# Shaping a minibinder against RpfG, one mutant at a time

The target is the HD-GYP domain of RpfG, a response regulator from Xanthomonas campestris pv. campestris that breaks down the messenger cyclic di-GMP. The site of interest is a helical surface toward the domain's C-terminal end, together with nearby loops.

Target sequence: VEERERETLSRLARAIEYRDGGTSAFLERMSHVAGLVAEQLGLSEEEVRIIEMAAPLHDMGKIAIPDSVLLKPGKLTEDEMNVMKRHPRIGYELLSGSQNRFIQVGALIALRHHERYDGSGYPDGLVGEAIPLEARIVAVADVFDALLSARPYKEAWTMDAALAYLYAQRGRLFDPRCVDALLRGRAQLEQICGQFST

Starting minibinder, 68 residues: MSEKLKRLIKILQEILQEYKKNGGDKDKAIAKMPEIGKKHGIDLQTDPALYAELIEIFKEIIEEEKNK

Predicted complex (target, then binder):
Amino acid sequence: VEERERETLSRLARAIEYRDGGTSAFLERMSHVAGLVAEQLGLSEEEVRIIEMAAPLHDMGKIAIPDSVLLKPGKLTEDEMNVMKRHPRIGYELLSGSQNRFIQVGALIALRHHERYDGSGYPDGLVGEAIPLEARIVAVADVFDALLSARPYKEAWTMDAALAYLYAQRGRLFDPRCVDALLRGRAQLEQICGQFST
Amino acid sequence: MSEKLKRLIKILQEILQEYKKNGGDKDKAIAKMPEIGKKHGIDLQTDPALYAELIEIFKEIIEEEKNK
Repeated sequence: VEERERETLSRLARAIEYRDGGTSAFLERMSHVAGLVAEQLGLSEEEVRIIEMAAPLHDMGKIAIPDSVLLKPGKLTEDEMNVMKRHPRIGYELLSGSQNRFIQVGALIALRHHERYDGSGYPDGLVGEAIPLEARIVAVADVFDALLSARPYKEAWTMDAALAYLYAQRGRLFDPRCVDALLRGRAQLEQICGQFST
Repeated sequence: MSEKLKRLIKILQEILQEYKKNGGDKDKAIAKMPEIGKKHGIDLQTDPALYAELIEIFKEIIEEEKNK
């Protein structure tokens, strides 16, 4: 029951990523980057595994975002952005109530992965350590992976460019400890990205 | 942290300071990038890929600030 529920959600997460213009390889790379950050923060092997398994669920709520918003090239209008900003809470609602720990952590990540360390994020504007650690980790991994991902309207950045961006946003968008953890893991990060390039 | 990454971070920090100092004029900040690069041992005019990359990073950062 627990394994079947996890497998079903993993397949849905891959379908949502595909619909969003990504690939399952991008989603898998992002999950390994989240695991690396967790490991560099000193979390246990079990906690690292849970975060890796839960991270792909972060965007489950995009299932309810219409194609006209989700797939729009360029900048969203304020109204379209308000529609897009619903996906964290929708994802939480889809995943909440499970007794499966991976799904419980996934629900938390879905709800909070767009909160910003300085309180400028959504849906609730949580500040600093009021944001769950798992969501702070995934926020860094998600943006790092997105910057390295070539999309129809965006060329992939180099790793150095992505890391420079994350560092510049340290303490603003991202938990400084999570950014520093990613930078400490640079050698492993190169191995992960090399594994998933092309 | 690699020496290249350390230099990129320092250049980016100084460009952002110029942006704030000039009242949020991104074009004036971009115009100072070659001077700032040389200060940190990087000649951006002989490395157009790196120059374009720094412009992209800078634009992304200031765009995020405007959206919040």

All structures and effects here come from computer predictions of the complex, not from measurements. Each mutant is built on and compared with the working design, the best sequence up to that point.

## 1. K26E/K68R

Q: What does K26E/K68R do to the starting binder?

A: It is predicted to weaken binding. The replacements reverse a charge in the binder's helix 2 and keep its tail positive. Neither version has a reliable placement on the target, so contacts cannot explain the result. The starting sequence remains the working design.

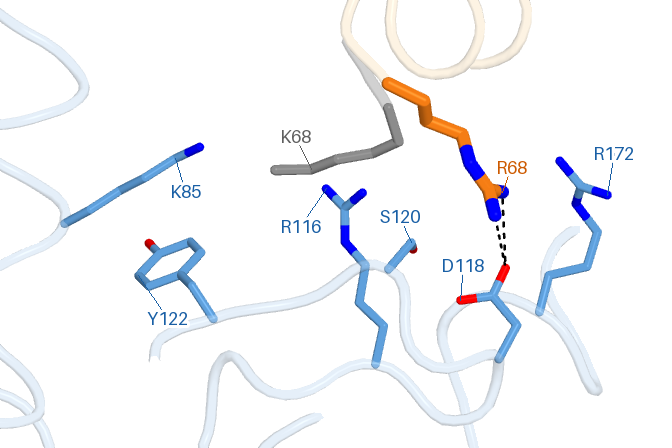
K68R is shown with the old side chain in gray, the new one in orange, and target residues including R116, D118 and S120 in blue. These views use one predicted model apiece and draw its polar contacts as dashes; the discussion ignores those that don't recur across predictions.

## 2. I9L/K68H

Q: How does I9L/K68H fare?

A: The modelled interaction gets weaker. Leucine reshapes a hydrophobic side chain in helix 1, and histidine makes the tail less positive. The binder's position is still too uncertain to interpret, and both replacements are dropped.

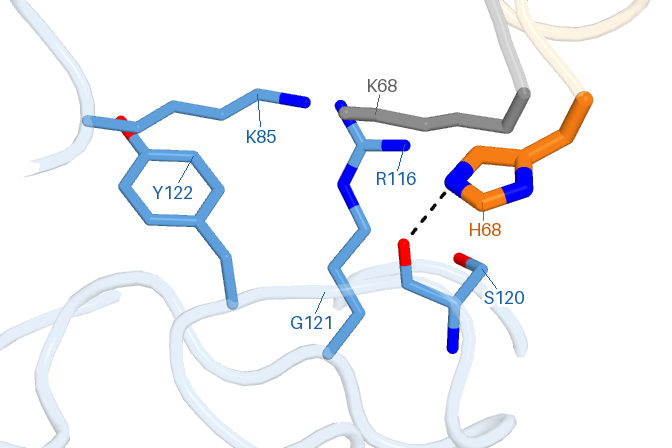
K68H appears with target residues including R116, S120 and Y122.

## 3. L8I/Q13D/A49K

Q: What happens with L8I/Q13D/A49K?

A: This mutant is predicted to stabilize the complex. The binder now takes a defined position, with its I8 in helix 1 grazing target A164 and its K49 in helix 3 grazing target T158. Binder D13, in helix 1, has no consistent partner. Such light contacts do not reveal which replacement matters, and all three enter the working design.

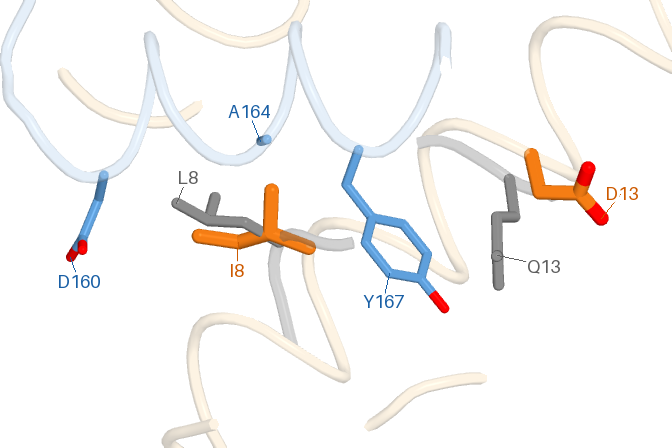
L8I and Q13D are drawn with target D160, A164 and Y167.

## 4. A52K

Q: What is the effect of A52K, in helix 3?

A: The modelled interaction gets much stronger. The alanine makes no lasting contact, whereas the lysine forms a salt bridge with target E155. A long, positive side chain can reach a carboxylate that a methyl group cannot, which plausibly contributes to the gain. A52K is carried forward.

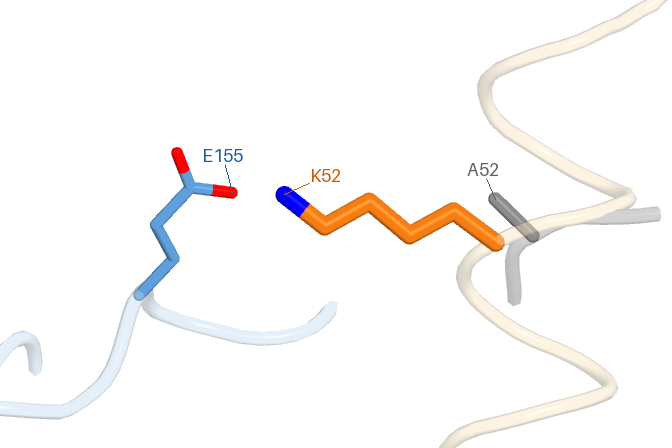
A52K is shown with target E155.

## 5. I9V/K68R

Q: Where does I9V/K68R leave the design?

A: Predicted binding is essentially unchanged. Binder I9 rests against target A164 and Y167, while the smaller valine keeps only Y167. At the tail, arginine preserves the salt bridge to target D118, but leaves S120 and lies near the positive R172.

Salt bridges from binder K52 to target E155 and from binder E65 to target R172 also vanish, while binder M1 meets target L183. The K52 bridge may therefore be less essential than it first seems. The working design stays as it is.

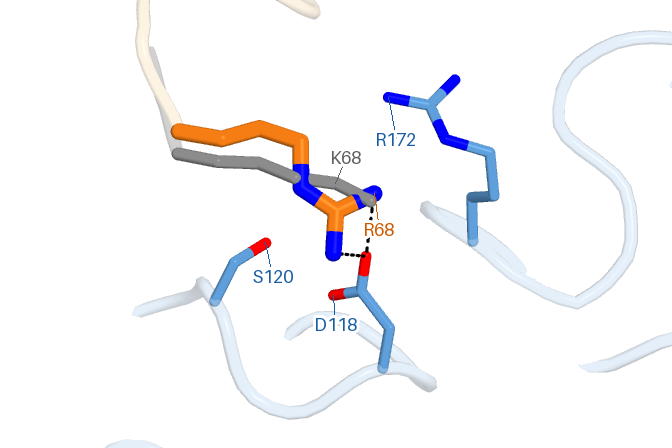
K68R is drawn with target D118, S120 and R172.

## 6. P34I/K68R

Q: And if the pair is P34I/K68R?

A: It is predicted to destabilize the complex. Binder position 34, in helix 2, has no steady target contact with either residue. Binder R68 again holds target D118 while approaching the like-charged R172, and binder K52 and I61 lose target E155 and A168, respectively. Removing proline might shift the binder's helices, though P34I is not tested alone. Neither replacement is kept.

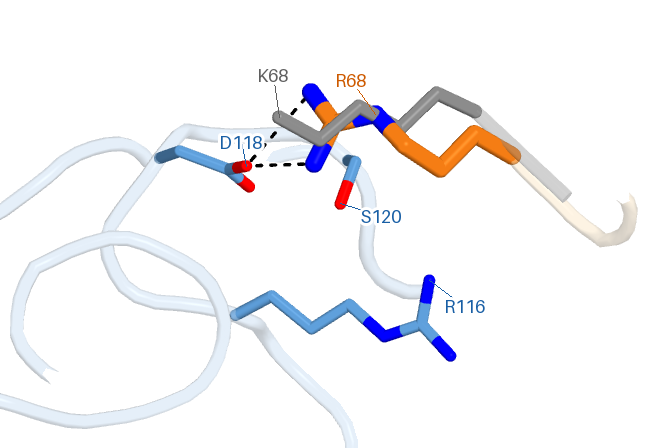
K68R appears with target R116, D118 and S120.

## 7. L12W/I57M

Q: What comes of L12W/I57M?

A: Binding is predicted to weaken sharply. In helix 1, binder L12 only brushes target A164, while tryptophan lies against A168. In helix 3, methionine keeps the isoleucine's contacts with target W157 and Y165 but trades A161 for A164.

Binder K49 takes over target E155 from K52, and binder I9 and E53 lose their packing against target A164 and T158. The new shapes may disturb a close fit despite adding some contacts. The mutant is set aside.

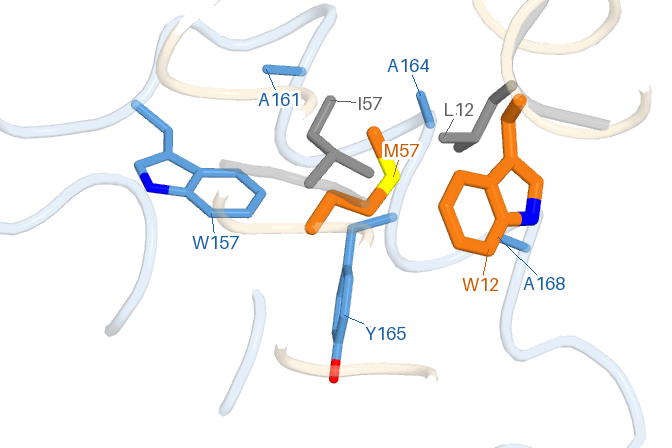
I57M and L12W are shown with target W157, A161, A164, Y165 and A168.

## 8. I9V/E65S/N67D

Q: How does the complex respond to I9V/E65S/N67D?

A: The modelled interaction weakens. Valine again gives up target A164. Near the end of helix 3, serine loses the glutamate's salt bridge to target R172, while aspartate turns a faint contact with target R116 into a salt bridge. Binder E53 also loses its hydrogen bond to target T158, among other shifts. The gains apparently fail to cover the losses, and the working design stands.

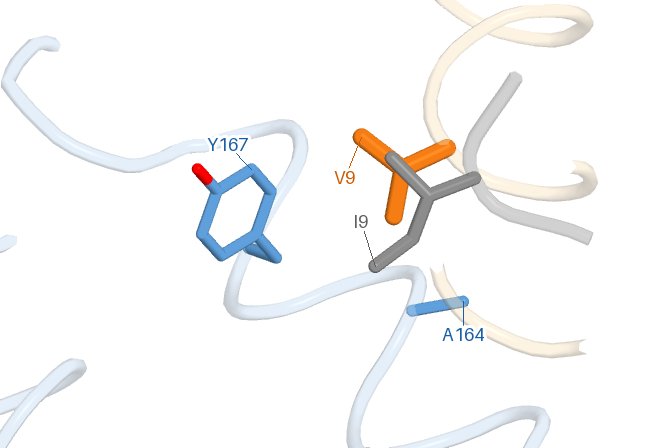
I9V is drawn with target A164 and Y167.

## 9. E53Q/I57Y/E64M

Q: What does E53Q/I57Y/E64M, all in helix 3, do?

A: It is predicted to destabilize the complex greatly. In the working design, E53 hydrogen bonds to target T158, I57 nestles against target W157, A161 and Y165, and E64 pairs with target R116. The mutant has no dependable placement and is discarded. Lost charges, the bulky ring or both could be responsible.

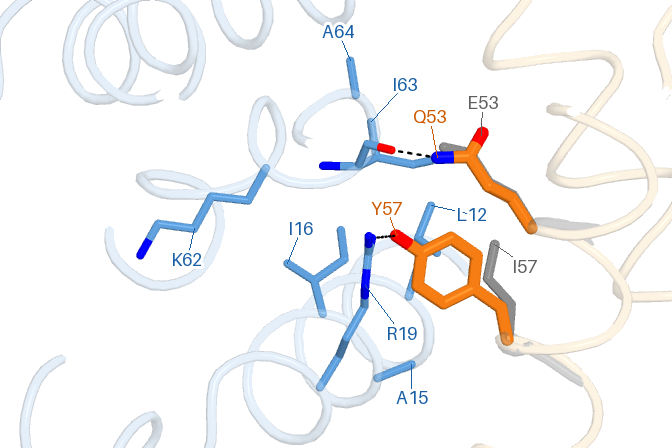
I57Y and E53Q are shown with target residues including L12, A15, R19 and I63, with the old binder laid onto the new pose.

## 10. K26E/Q45N

Q: What follows from K26E/Q45N?

A: The pair is predicted to strengthen binding, and both replacements join the working design. Binder positions 26, in helix 2, and 45, in a loop, make no persistent target contact before or after, so contacts do not explain the gain. K26E also appears in the weaker mutant 1, with a different companion and background, which leaves its own effect unknown.

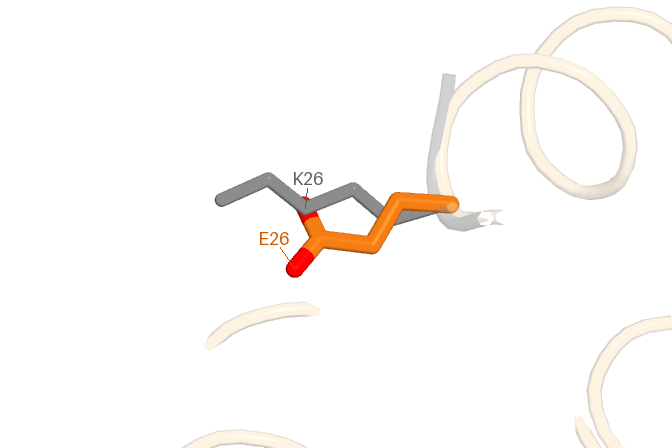
K26E is shown with no target residue close enough to draw.

## 11. M1W/I57F/E64Y

Q: How do the aromatic replacements M1W/I57F/E64Y fare?

A: The modelled interaction gets far weaker. Beforehand, the binder's N-terminal M1 leans on target Y167, I57 sits against target W157, A161 and Y165, and E64 engages target R116 and L173. Afterward, the binder cannot be placed with confidence. The rings may be too bulky, and tyrosine cannot replace glutamate in a salt bridge. None is retained.

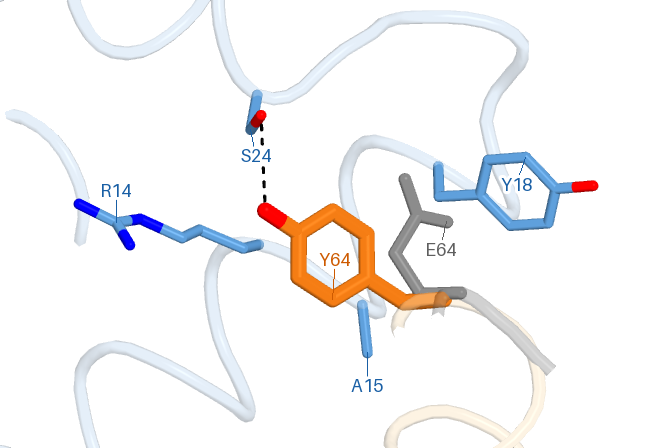
E64Y appears with target R14, A15, Y18 and S24, with the old binder laid onto the new pose.

## 12. E60W/K68D

Q: What is the result of E60W/K68D?

A: This mutant is predicted to weaken binding substantially. In helix 3, tryptophan keeps the glutamate's packing against target W157 and Y165 and adds L147. At the tail, aspartate loses the salt bridge to target D118 and only skims R116 and S120. Placing a negative charge near D118 is a plausible cost, though the tryptophan may contribute too. Both are dropped.

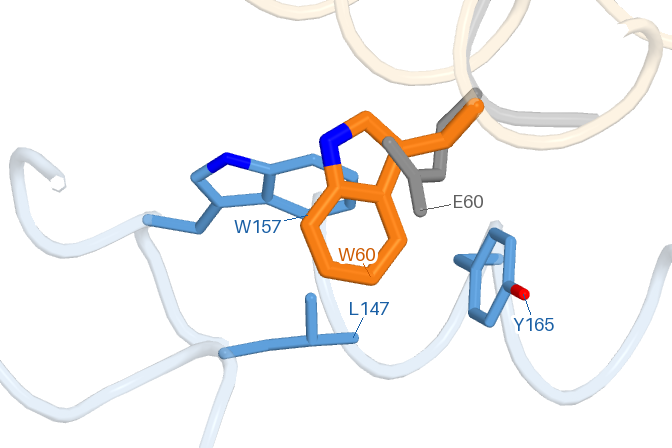
E60W is drawn with target L147, W157 and Y165.

## 13. E53T

Q: What does E53T do on its own?

A: It is predicted to destabilize the complex severely. Binder E53 both hydrogen bonds to target T158 and rests against it, and with threonine the binder has no well-defined position. Threonine is shorter, uncharged and less comfortable in a helix, any of which could matter. The working design keeps its glutamate.

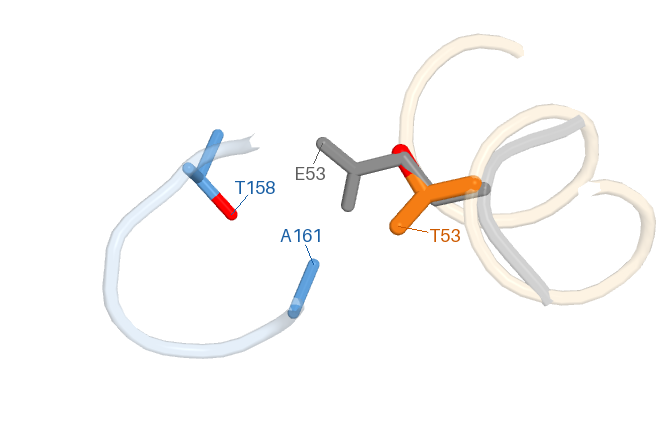
E53T is shown with target T158 and A161.

## 14. E56K/I57V/E64L

Q: How does E56K/I57V/E64L compare?

A: The modelled interaction becomes much weaker, and the binder's placement turns uncertain. Binder E56 only grazes target W157, whereas I57 packs against target W157, A161 and Y165, and E64 forms the salt bridge to target R116. Trimming I57 and neutralizing E64 are natural suspects, but the charge reversal cannot be excluded. Nothing is carried forward.

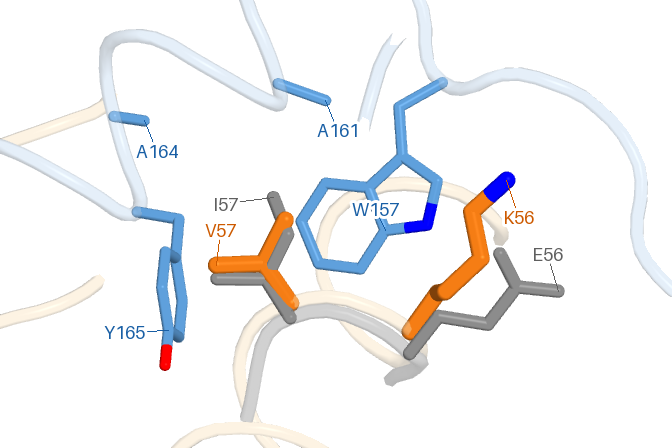
I57V and E56K appear with target W157, A161, A164 and Y165.

## 15. I57M/I61S

Q: What happens when helix 3 carries I57M/I61S?

A: Binding is predicted to weaken. Methionine retains target W157 and A161 but loses Y165. Serine exchanges the isoleucine's packing against target Y165 and A168 for a hydrogen bond to Q169. Even with a new salt bridge from binder K4 to target D160, polar contacts seem a poor substitute for covering this hydrophobic patch. Both isoleucines stay.

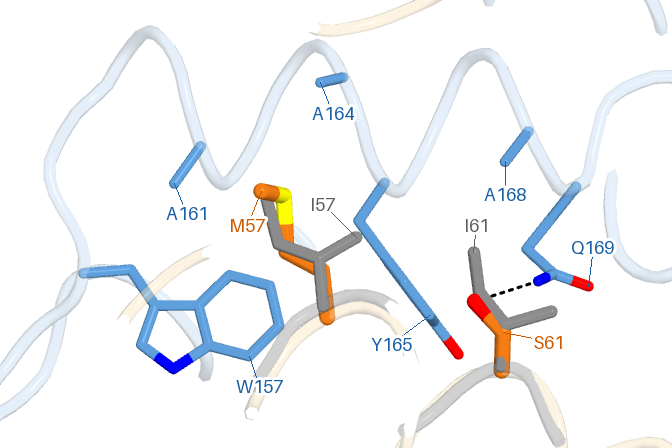
I57M and I61S are drawn with target residues including W157, Y165, A168 and Q169.

## 16. L5G

Q: What is the effect of L5G, in helix 1?

A: The replacement is predicted to destabilize the complex greatly. Binder L5 lies across target D160, L163 and A164, while glycine hardly reaches D160. Losing the side chain probably leaves a gap, and glycine's flexibility may loosen the helix. New contacts nearby, including a hydrogen bond from binder S2 to target D160, do not appear to compensate. Leucine is kept.

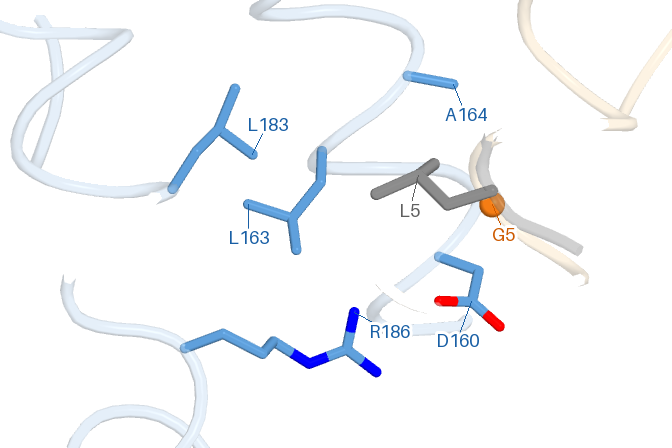
L5G is shown with target residues including D160, L163 and A164.

## 17. I57Y/E60D

Q: What comes of I57Y/E60D?

A: The modelled interaction gets far weaker. Binder I57 and E60 both lie against target W157 and Y165, but the mutant moves to another surface. There, its Y57 meets target L12 and I63, and its D60 brushes target A15 and R19. The larger ring and shorter acid may fit the original site poorly. The working design is unchanged.

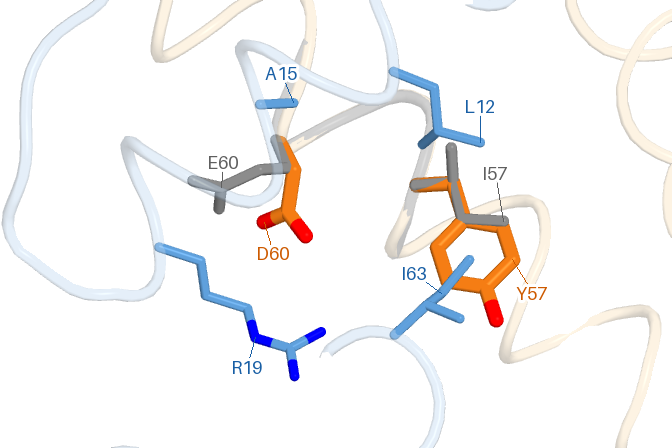
I57Y and E60D appear with target L12, A15, R19 and I63, with the old binder laid onto the new pose.

## The resulting design

The best design overall is mutant 10, which carries L8I/Q13D/K26E/Q45N/A49K/A52K. It is predicted to bind much more strongly than the starting sequence, with a confidently modelled interface.

Final sequence: MSEKLKRIIKILDEILQEYKKNGGDEDKAIAKMPEIGKKHGIDLNTDPKLYKELIEIFKEIIEEEKNK

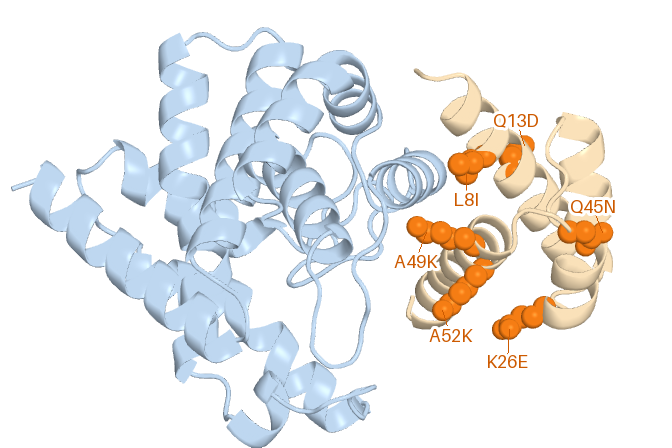
The final complex is shown with the target in pale blue, the binder in pale orange and the side chains that differ from the start as orange spheres.

## What this target wants from a binder

The predictions favor medium-sized aliphatic side chains against the target's alanine-rich, aromatic surface. Binder L5 and I9 together cover target L163, A164 and Y167, while binder I57 and I61 cover target W157, A161, Y165 and A168. Every mutant that replaces I57 has weaker predicted binding, although each carries another replacement too.

Around this core, the predictions favor long, charged side chains. Binder E53 hydrogen bonds to target T158, and binder E60 lies against target W157 and Y165. Binder E63, E64 and K68 form salt bridges with target K75, R116 and D118, respectively. Lysine at binder position 52 brings a large predicted gain by itself, although its bridge to target E155 is not a steady feature of the final interface.

The clearest things to avoid are glycine at binder position 5 and threonine at 53, each tested alone. With less certainty, the predictions also disfavor aromatic rings at 57, a small polar residue at 61, an uncharged residue at 64 and a negative charge at 68.